Designing a minibinder against a HicA family toxin

The target was a type II toxin-antitoxin system HicA family toxin from Candidatus Daviesbacteria.

Target sequence: MPKIYTPKQVLSKFKKLGFVEDRQSGSHKILFHPQTQARAVIPVHIKELPKGTFAAILRESKITKKEFERV

Starting binder: MQEEEEERVARRIARRVLRRRGMHEMPREQQNVFISLFVSMARNGIRSFEDFSRRYRRRFPNALDNIIRYFFRVYREFLRDLRRYRRRRRRRQ

The two are predicted to dock like this:
Amino acid sequence: MPKIYTPKQVLSKFKKLGFVEDRQSGSHKILFHPQTQARAVIPVHIKELPKGTFAAILRESKITKKEFERV
Amino acid sequence: MQEEEEERVARRIARRVLRRRGMHEMPREQQNVFISLFVSMARNGIRSFEDFSRRYRRRFPNALDNIIRYFFRVYREFLRDLRRYRRRRRRRQ
């Protein structure tokens, strides 16, 4: 199972987890979850998310890696 | 009977508005919450942000203002489309 994700993959999984795309701010898309109110800020002008960046996205969004991989 | 048809149309309009915002990818149960909320609010004549916020917070008690504002904009799109449908229906009668 690949441990490196693209922005497109992360966006798709976050929408399935109930996140709504609010807007794009420069090179980042801003998402929020209506129920938990968590934010996800996802860079979209890179080919692959560095592991540290991906980890920070999960932490800010309050999504565990297990939850992310399940969708 | 006529009210059942009106509700079905209102729900279809609400779903289309959510689809325009990319919300069709979220779980169906979550989509249905917003659809039902919008249809109920429209039936009860909710128009102002203050009334929308009060009703939204009954379902989502700790909702942040920016989230309520986002969905208020979506709700206004729904109301606009619903009014357009009702105008066209009157012309055909």

Every structure and every gain, loss or tie described here was estimated by computation, not measured.

1. The first variant was Met41→Ala, in the binder's second helix, where methionine made no consistent contact with the target. It ranked far better than the starting design and became the current lead. Alanine made no lasting contact either, so the interface does not explain the gain. The small, helix-favoring residue may have suited the binder's own fold.

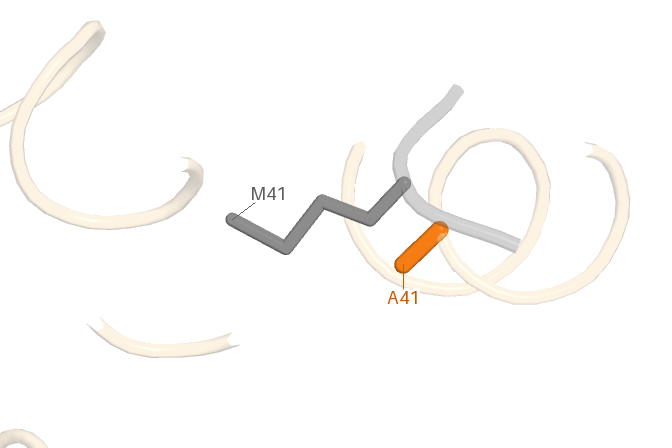
Met41→Ala, with no target residue near enough to draw; close-ups show the old side chain in gray, the new one in orange and target residues in blue. Each close-up shows one of several predicted models, with close polar atoms joined by dashes; the description keeps to bonds found in a majority of the models.

2. Gly22→Tyr changed a binder loop residue that only grazed the target's Lys15. Predicted affinity was much lower, and the substitution was dropped. Tyrosine also just brushed Lys15, adding bulk without useful contact. Glycine permits backbone angles that other residues resist, and this loop may depend on them.

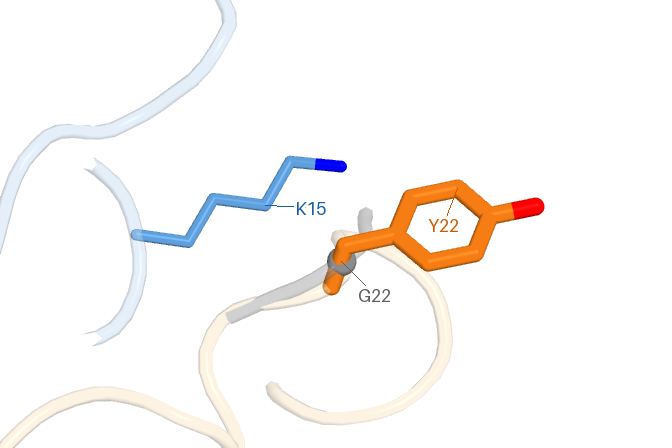
Gly22→Tyr beside the target's Lys15.

3. In the second helix, Gln30→Glu replaced a side chain that hydrogen-bonded to the backbone of the target's Gly18. Computed binding went down sharply, leaving the current lead in place. Glutamate lost that bond and only skimmed the target's Gly18, His33 and Gln35. A negative charge with no good partner was probably costly against this patch.

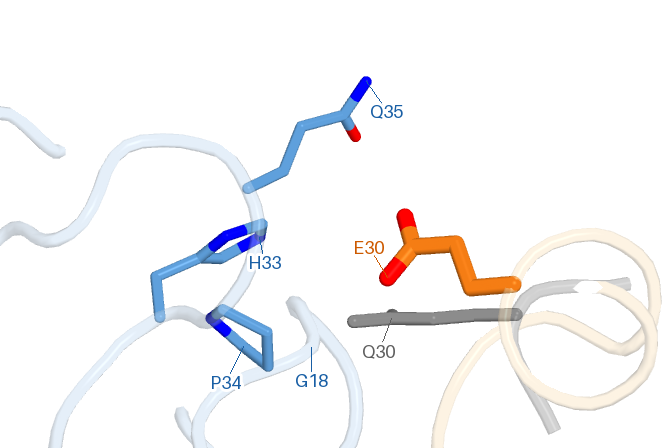
Gln30→Glu with the target's Gly18, His33, Pro34 and Gln35.

4. Asn66→Trp altered a position in the fourth helix that had no regular contact with the target. The variant ranked better and took over as the current lead. Tryptophan lay against the target's Phe32, a strand residue already met by the binder's Ile67, Tyr70 and Phe71. Its broad ring likely extended this hydrophobic cluster where the short, polar asparagine could not.

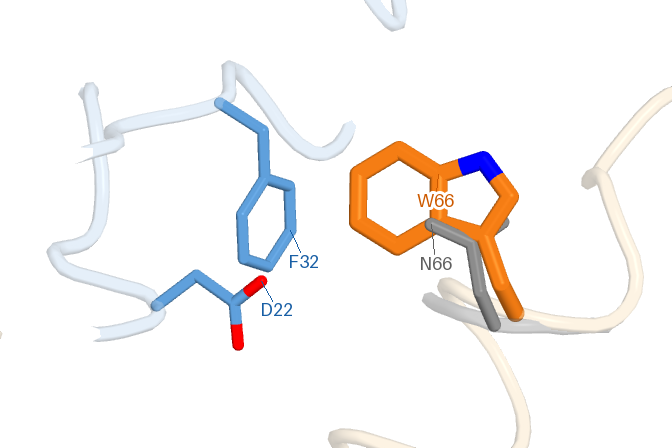
Asn66→Trp with the target's Asp22 and Phe32.

5. Next came Asn62→Thr + Trp66→Met. The binder's Asn62, in a loop, made a backbone hydrogen bond to the target's Gln37, while Trp66 rested on the target's Phe32. Predicted affinity was lower, so neither substitution was kept. Threonine preserved the bond, but methionine had no stable contact with the target. Losing the ring against Phe32 is the likelier cause, although the pair cannot be separated.

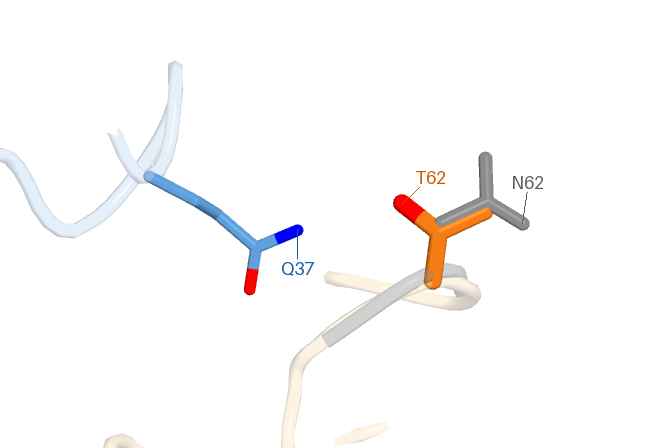
Asn62→Thr near the target's Gln37.

6. Glu25→Phe + Leu64→Ala changed both interface loops of the binder. Glu25 lay against the target's Lys15, and Leu64 met the target's Gln37 through side-chain packing and a backbone hydrogen bond. The pair ranked far worse and was discarded. Phenylalanine still contacted Lys15 but offered no complementary charge, while alanine kept the bond and lost the packing. Either change could have mattered.

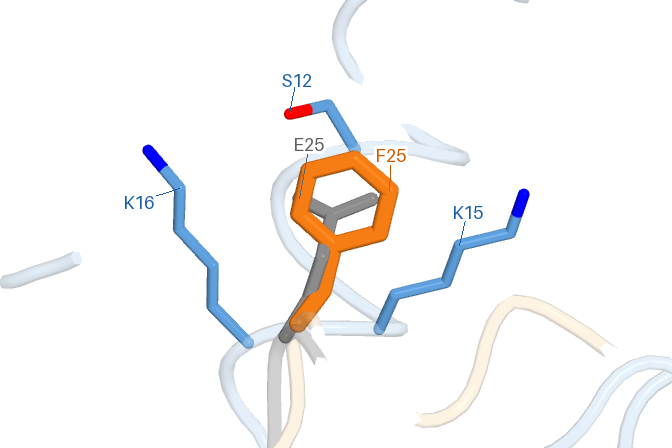
Glu25→Phe with the target's Ser12, Lys15 and Lys16.

7. Gln30→Leu + Leu82→Val paired substitutions in the second and fourth helices. In the current lead, Gln30 now only brushed the target's Gly18, His33 and Pro34, and Leu82 had no persistent target contact. Computed binding went up, and both substitutions were carried forward. Leu30 lightly touched the same residues plus the target's Gln35, while Val82 remained outside the interface. An uncharged, medium-sized side chain may suit position 30, but the contacts changed little and neither substitution can be credited alone.

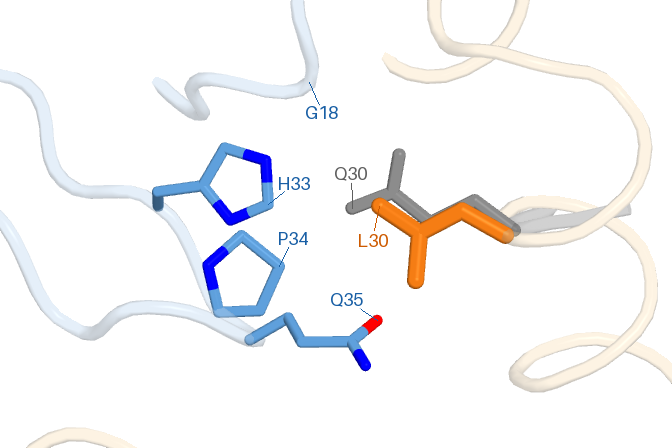
Gln30→Leu with the target's Gly18, His33, Pro34 and Gln35.

8. Gly22→Val returned to the loop glycine at the edge of the target's Lys15. Predicted affinity fell steeply, and glycine stayed. The variant could not be placed reliably on the target, so its contacts are unknown. Valine branches next to the backbone and may have hindered a turn that glycine makes easily.

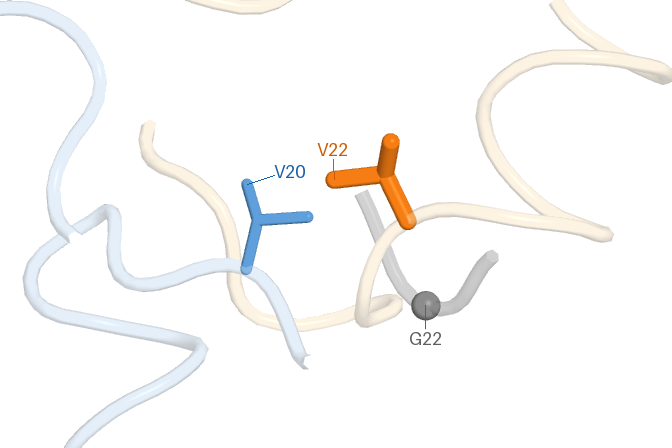
Gly22→Val overlaid on the earlier design's pose, with the target's Val20.

9. Trp66→Tyr + Phe71→Leu changed two rings in the fourth helix. Both leaned on the target's Phe32, and Phe71 also covered the target's Pro34. This variant ranked far worse and was set aside. Tyrosine still met Phe32, but leucine lost it and only grazed Pro34. Elsewhere, the binder's Leu30 settled against the target's Gln35, Ile67 reached Pro34, and Tyr56 hydrogen-bonded to the Pro34 backbone. These gains apparently could not make up for a thinner aromatic cluster.

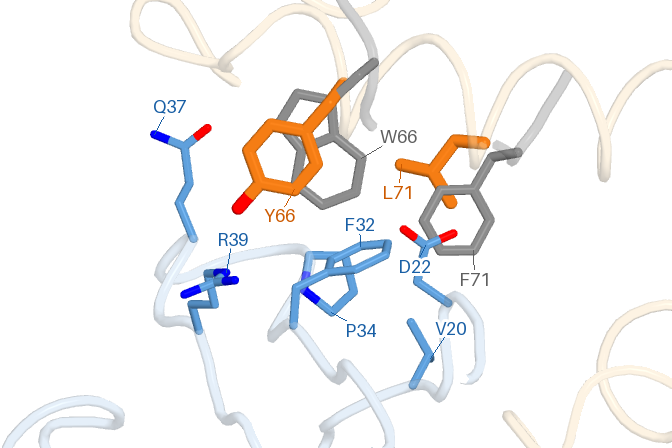
Trp66→Tyr + Phe71→Leu with target residues including Val20, Phe32, Pro34 and Gln37.

10. Pro27→Met replaced a loop proline in light contact with the target's Lys16, Leu17 and Gly18. Computed binding went down a long way, so proline was retained. Methionine made the same faint contacts, while the binder's Glu25 gained packing with the target's Lys16, and Leu30 with its Pro34. The contacts do not account for the loss; proline's rigidity may have held the loop in shape.

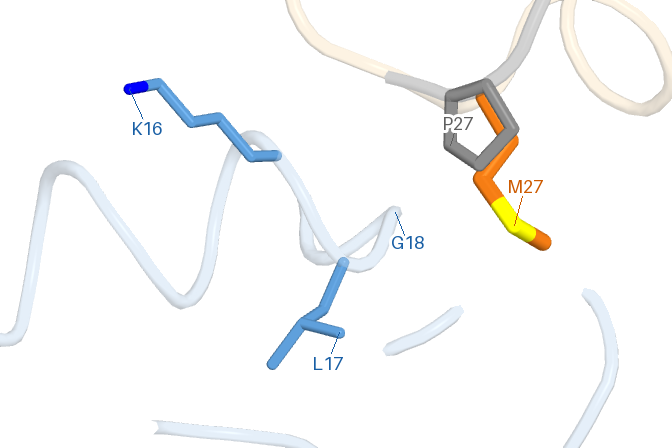
Pro27→Met with the target's Lys16, Leu17 and Gly18.

11. In the third helix, Arg59→Tyr changed a residue that just reached the target's Gln35. Predicted affinity was essentially unchanged, and the current lead stood. Tyrosine made no consistent target contact, suggesting that arginine's marginal one had contributed little.

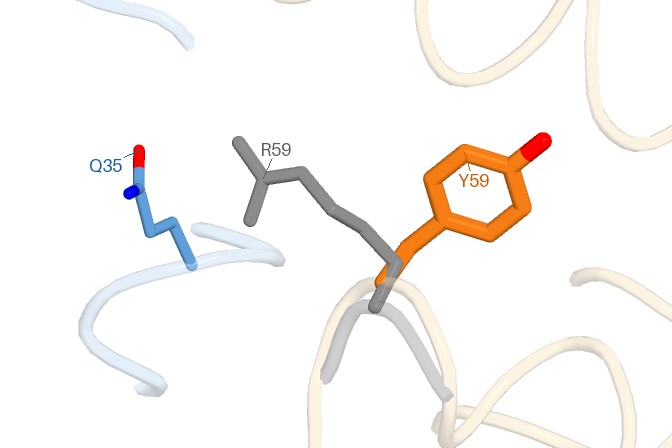
Arg59→Tyr near the target's Gln35.

12. Asn62→Tyr + Ala63→Glu altered neighboring loop residues at the target's Gln37, which Asn62 bonded through its backbone and Ala63 touched lightly. The variant ranked far worse and was not adopted. Tyr62 kept the backbone bond, Glu63 added a hydrogen bond to Gln37, and Leu30 pressed against the target's Gln35. However, the binder's Leu64 lost its backbone bond to Gln37. The larger side chains may have shifted the loop, so a new hydrogen bond was no guarantee of a better fit.

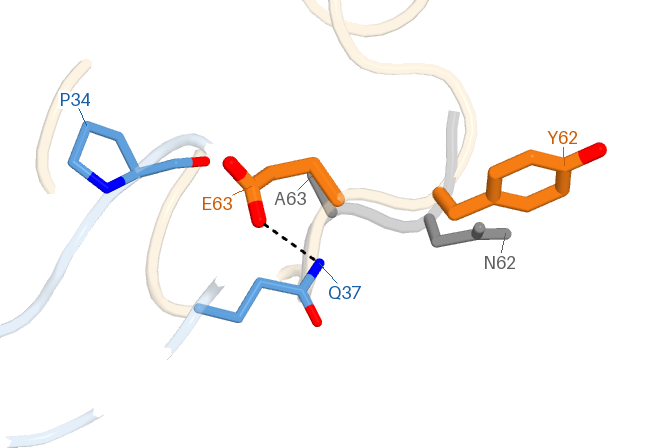
Asn62→Tyr + Ala63→Glu with the target's Pro34 and Gln37.

13. Glu25→Ile + Trp66→Phe replaced the loop glutamate against the target's Lys15 and the tryptophan against its Phe32. Predicted affinity was far lower, and both original residues stayed. Isoleucine contacted the target's Lys15 and Lys16, phenylalanine still met Phe32, and the binder's Pro27 moved against the target's Leu17. The binder's Tyr70, however, lost a hydrogen bond to the backbone of the target's Glu21. That loss, the smaller ring or the missing negative charge beside the lysines could each have contributed.

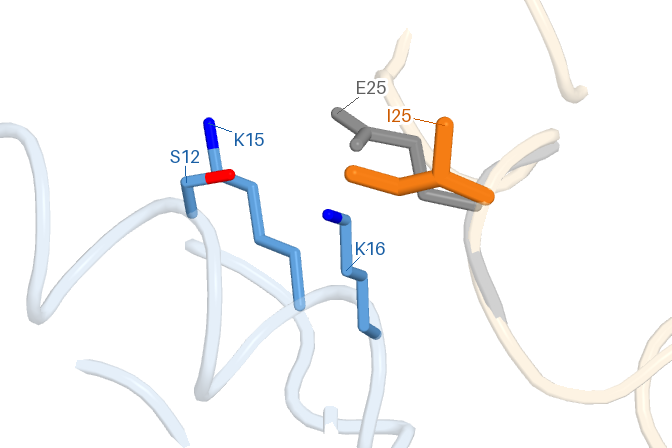
Glu25→Ile with the target's Ser12, Lys15 and Lys16.

14. Gly22→Leu put another side chain on the loop position that skirted the target's Lys15. Computed binding dropped heavily, and the substitution was rejected. No trustworthy pose emerged. Since tyrosine, valine and leucine all fared badly despite their different shapes, the loop probably needed glycine's flexibility or small size.

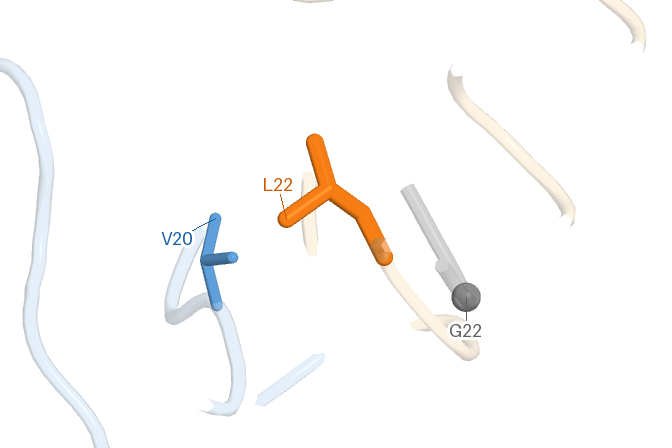
Gly22→Leu overlaid on the earlier design's pose, with the target's Val20.

15. Leu30→Tyr enlarged the second-helix residue that loosely touched the target's Gly18, His33, Pro34 and Gln35. It ranked far worse, so leucine remained. Tyrosine sat more firmly against Gly18 and His33 but no longer contacted Pro34 or Gln35. The ring may have been too large for this spot, disturbing the fit around it.

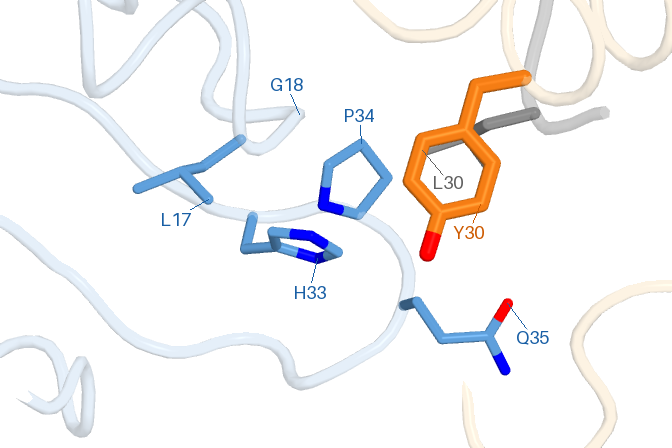
Leu30→Tyr with the target's Leu17, Gly18, His33, Pro34 and Gln35.

16. Leu64→Ile changed the loop residue that both lay against the target's Gln37 and hydrogen-bonded to it through the backbone. Computed binding held about level, and the current lead was unchanged. Isoleucine preserved both interactions, suggesting that a hydrophobic side chain of this size serves with either branching pattern.

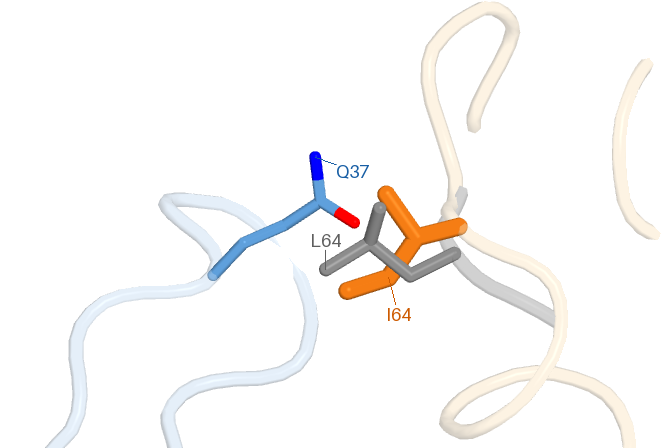
Leu64→Ile beside the target's Gln37.

17. Asn62→Gln lengthened the loop residue whose backbone bonded to the target's Gln37. The variant ranked about the same and was not carried forward. The bond persisted, as it had with threonine and tyrosine, which fits an interaction that uses only the binder's main chain.

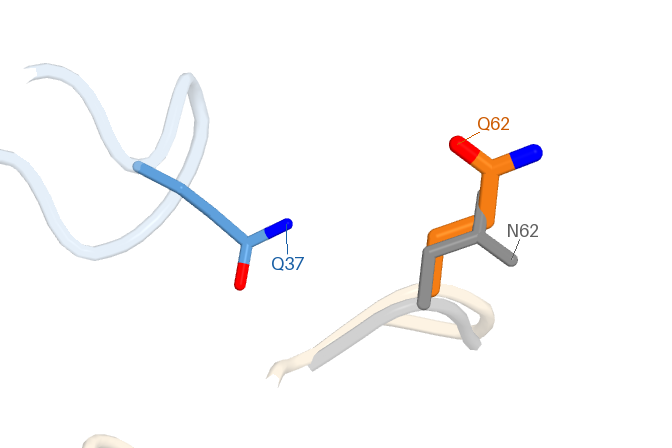
Asn62→Gln beside the target's Gln37.

18. Ala63→Arg replaced the small loop residue that grazed the target's Gln37. Predicted affinity was much lower, and alanine was kept. The binder's position on the target became too uncertain to read contacts from. Glutamate here had also been part of a poor variant, so size, more than the sign of the charge, may have been the problem.

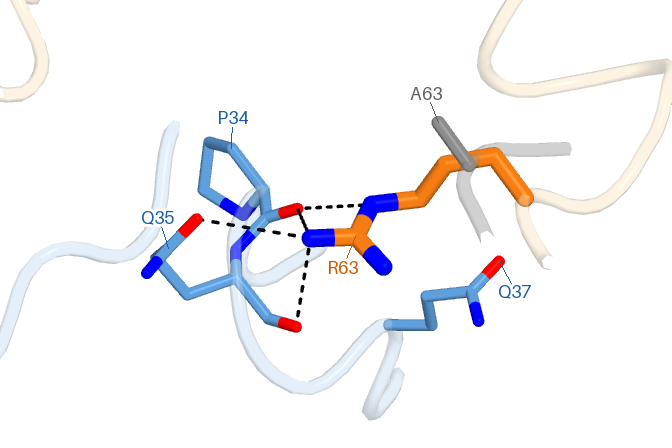
Ala63→Arg with the target's Pro34, Gln35 and Gln37.

The best design overall was variant 7, carrying Gln30→Leu + Met41→Ala + Asn66→Trp + Leu82→Val. It ranked far better than the starting design, and its interface was predicted with confidence.

Final binder: MQEEEEERVARRIARRVLRRRGMHEMPRELQNVFISLFVSAARNGIRSFEDFSRRYRRRFPNALDWIIRYFFRVYREFLRDVRRYRRRRRRRQ

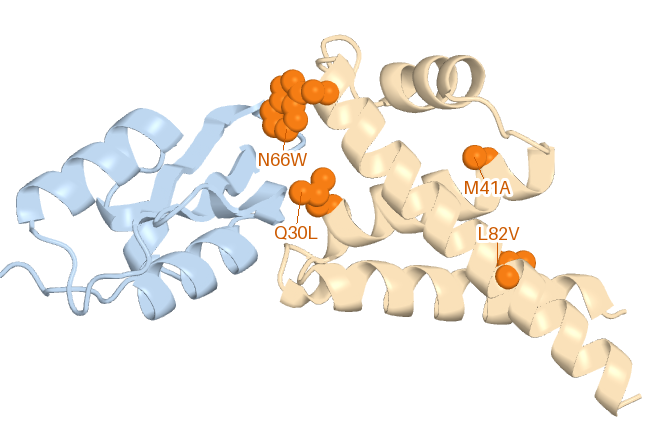
The final complex, with the target in pale blue, the binder in pale orange and side chains that differ from the start as orange spheres.

The predictions favor a hydrophobic, largely aromatic cover over the target's Val20, Phe32 and Pro34. The binder's Trp66, Ile67, Tyr70 and Phe71 surrounded Phe32, Phe34 and Phe71 met Pro34, and Met23 and Tyr70 met Val20. Tyr70 also hydrogen-bonded to the target's Glu21 backbone. Every variant that shrank Trp66 ranked worse, though each carried a second substitution.

At the target's Gln37, the models favor backbone hydrogen bonds from binder positions 62 and 64, with asparagine or glutamine at 62, a small alanine at 63, and leucine or isoleucine at 64. Next to these, the binder's Phe60 rested on the target's Gln35.

Along the target's Lys15 to Gly18, they favor leaving the binder's loop intact: Gly22 and Pro27 probably for shape, Met26 against Gly18, and Glu25 beside Lys15, although Glu25 was never changed alone. Binder position 30 appears to suit a medium-sized, uncharged residue such as leucine, and alanine is favored over methionine at 41, outside the interface.

The predictions argue against bulk at binder positions 22 and 63, replacing Pro27 with a flexible residue, and glutamate or tyrosine at 30. They also caution against trusting added contacts alone, since several variants gained them and still ranked far worse.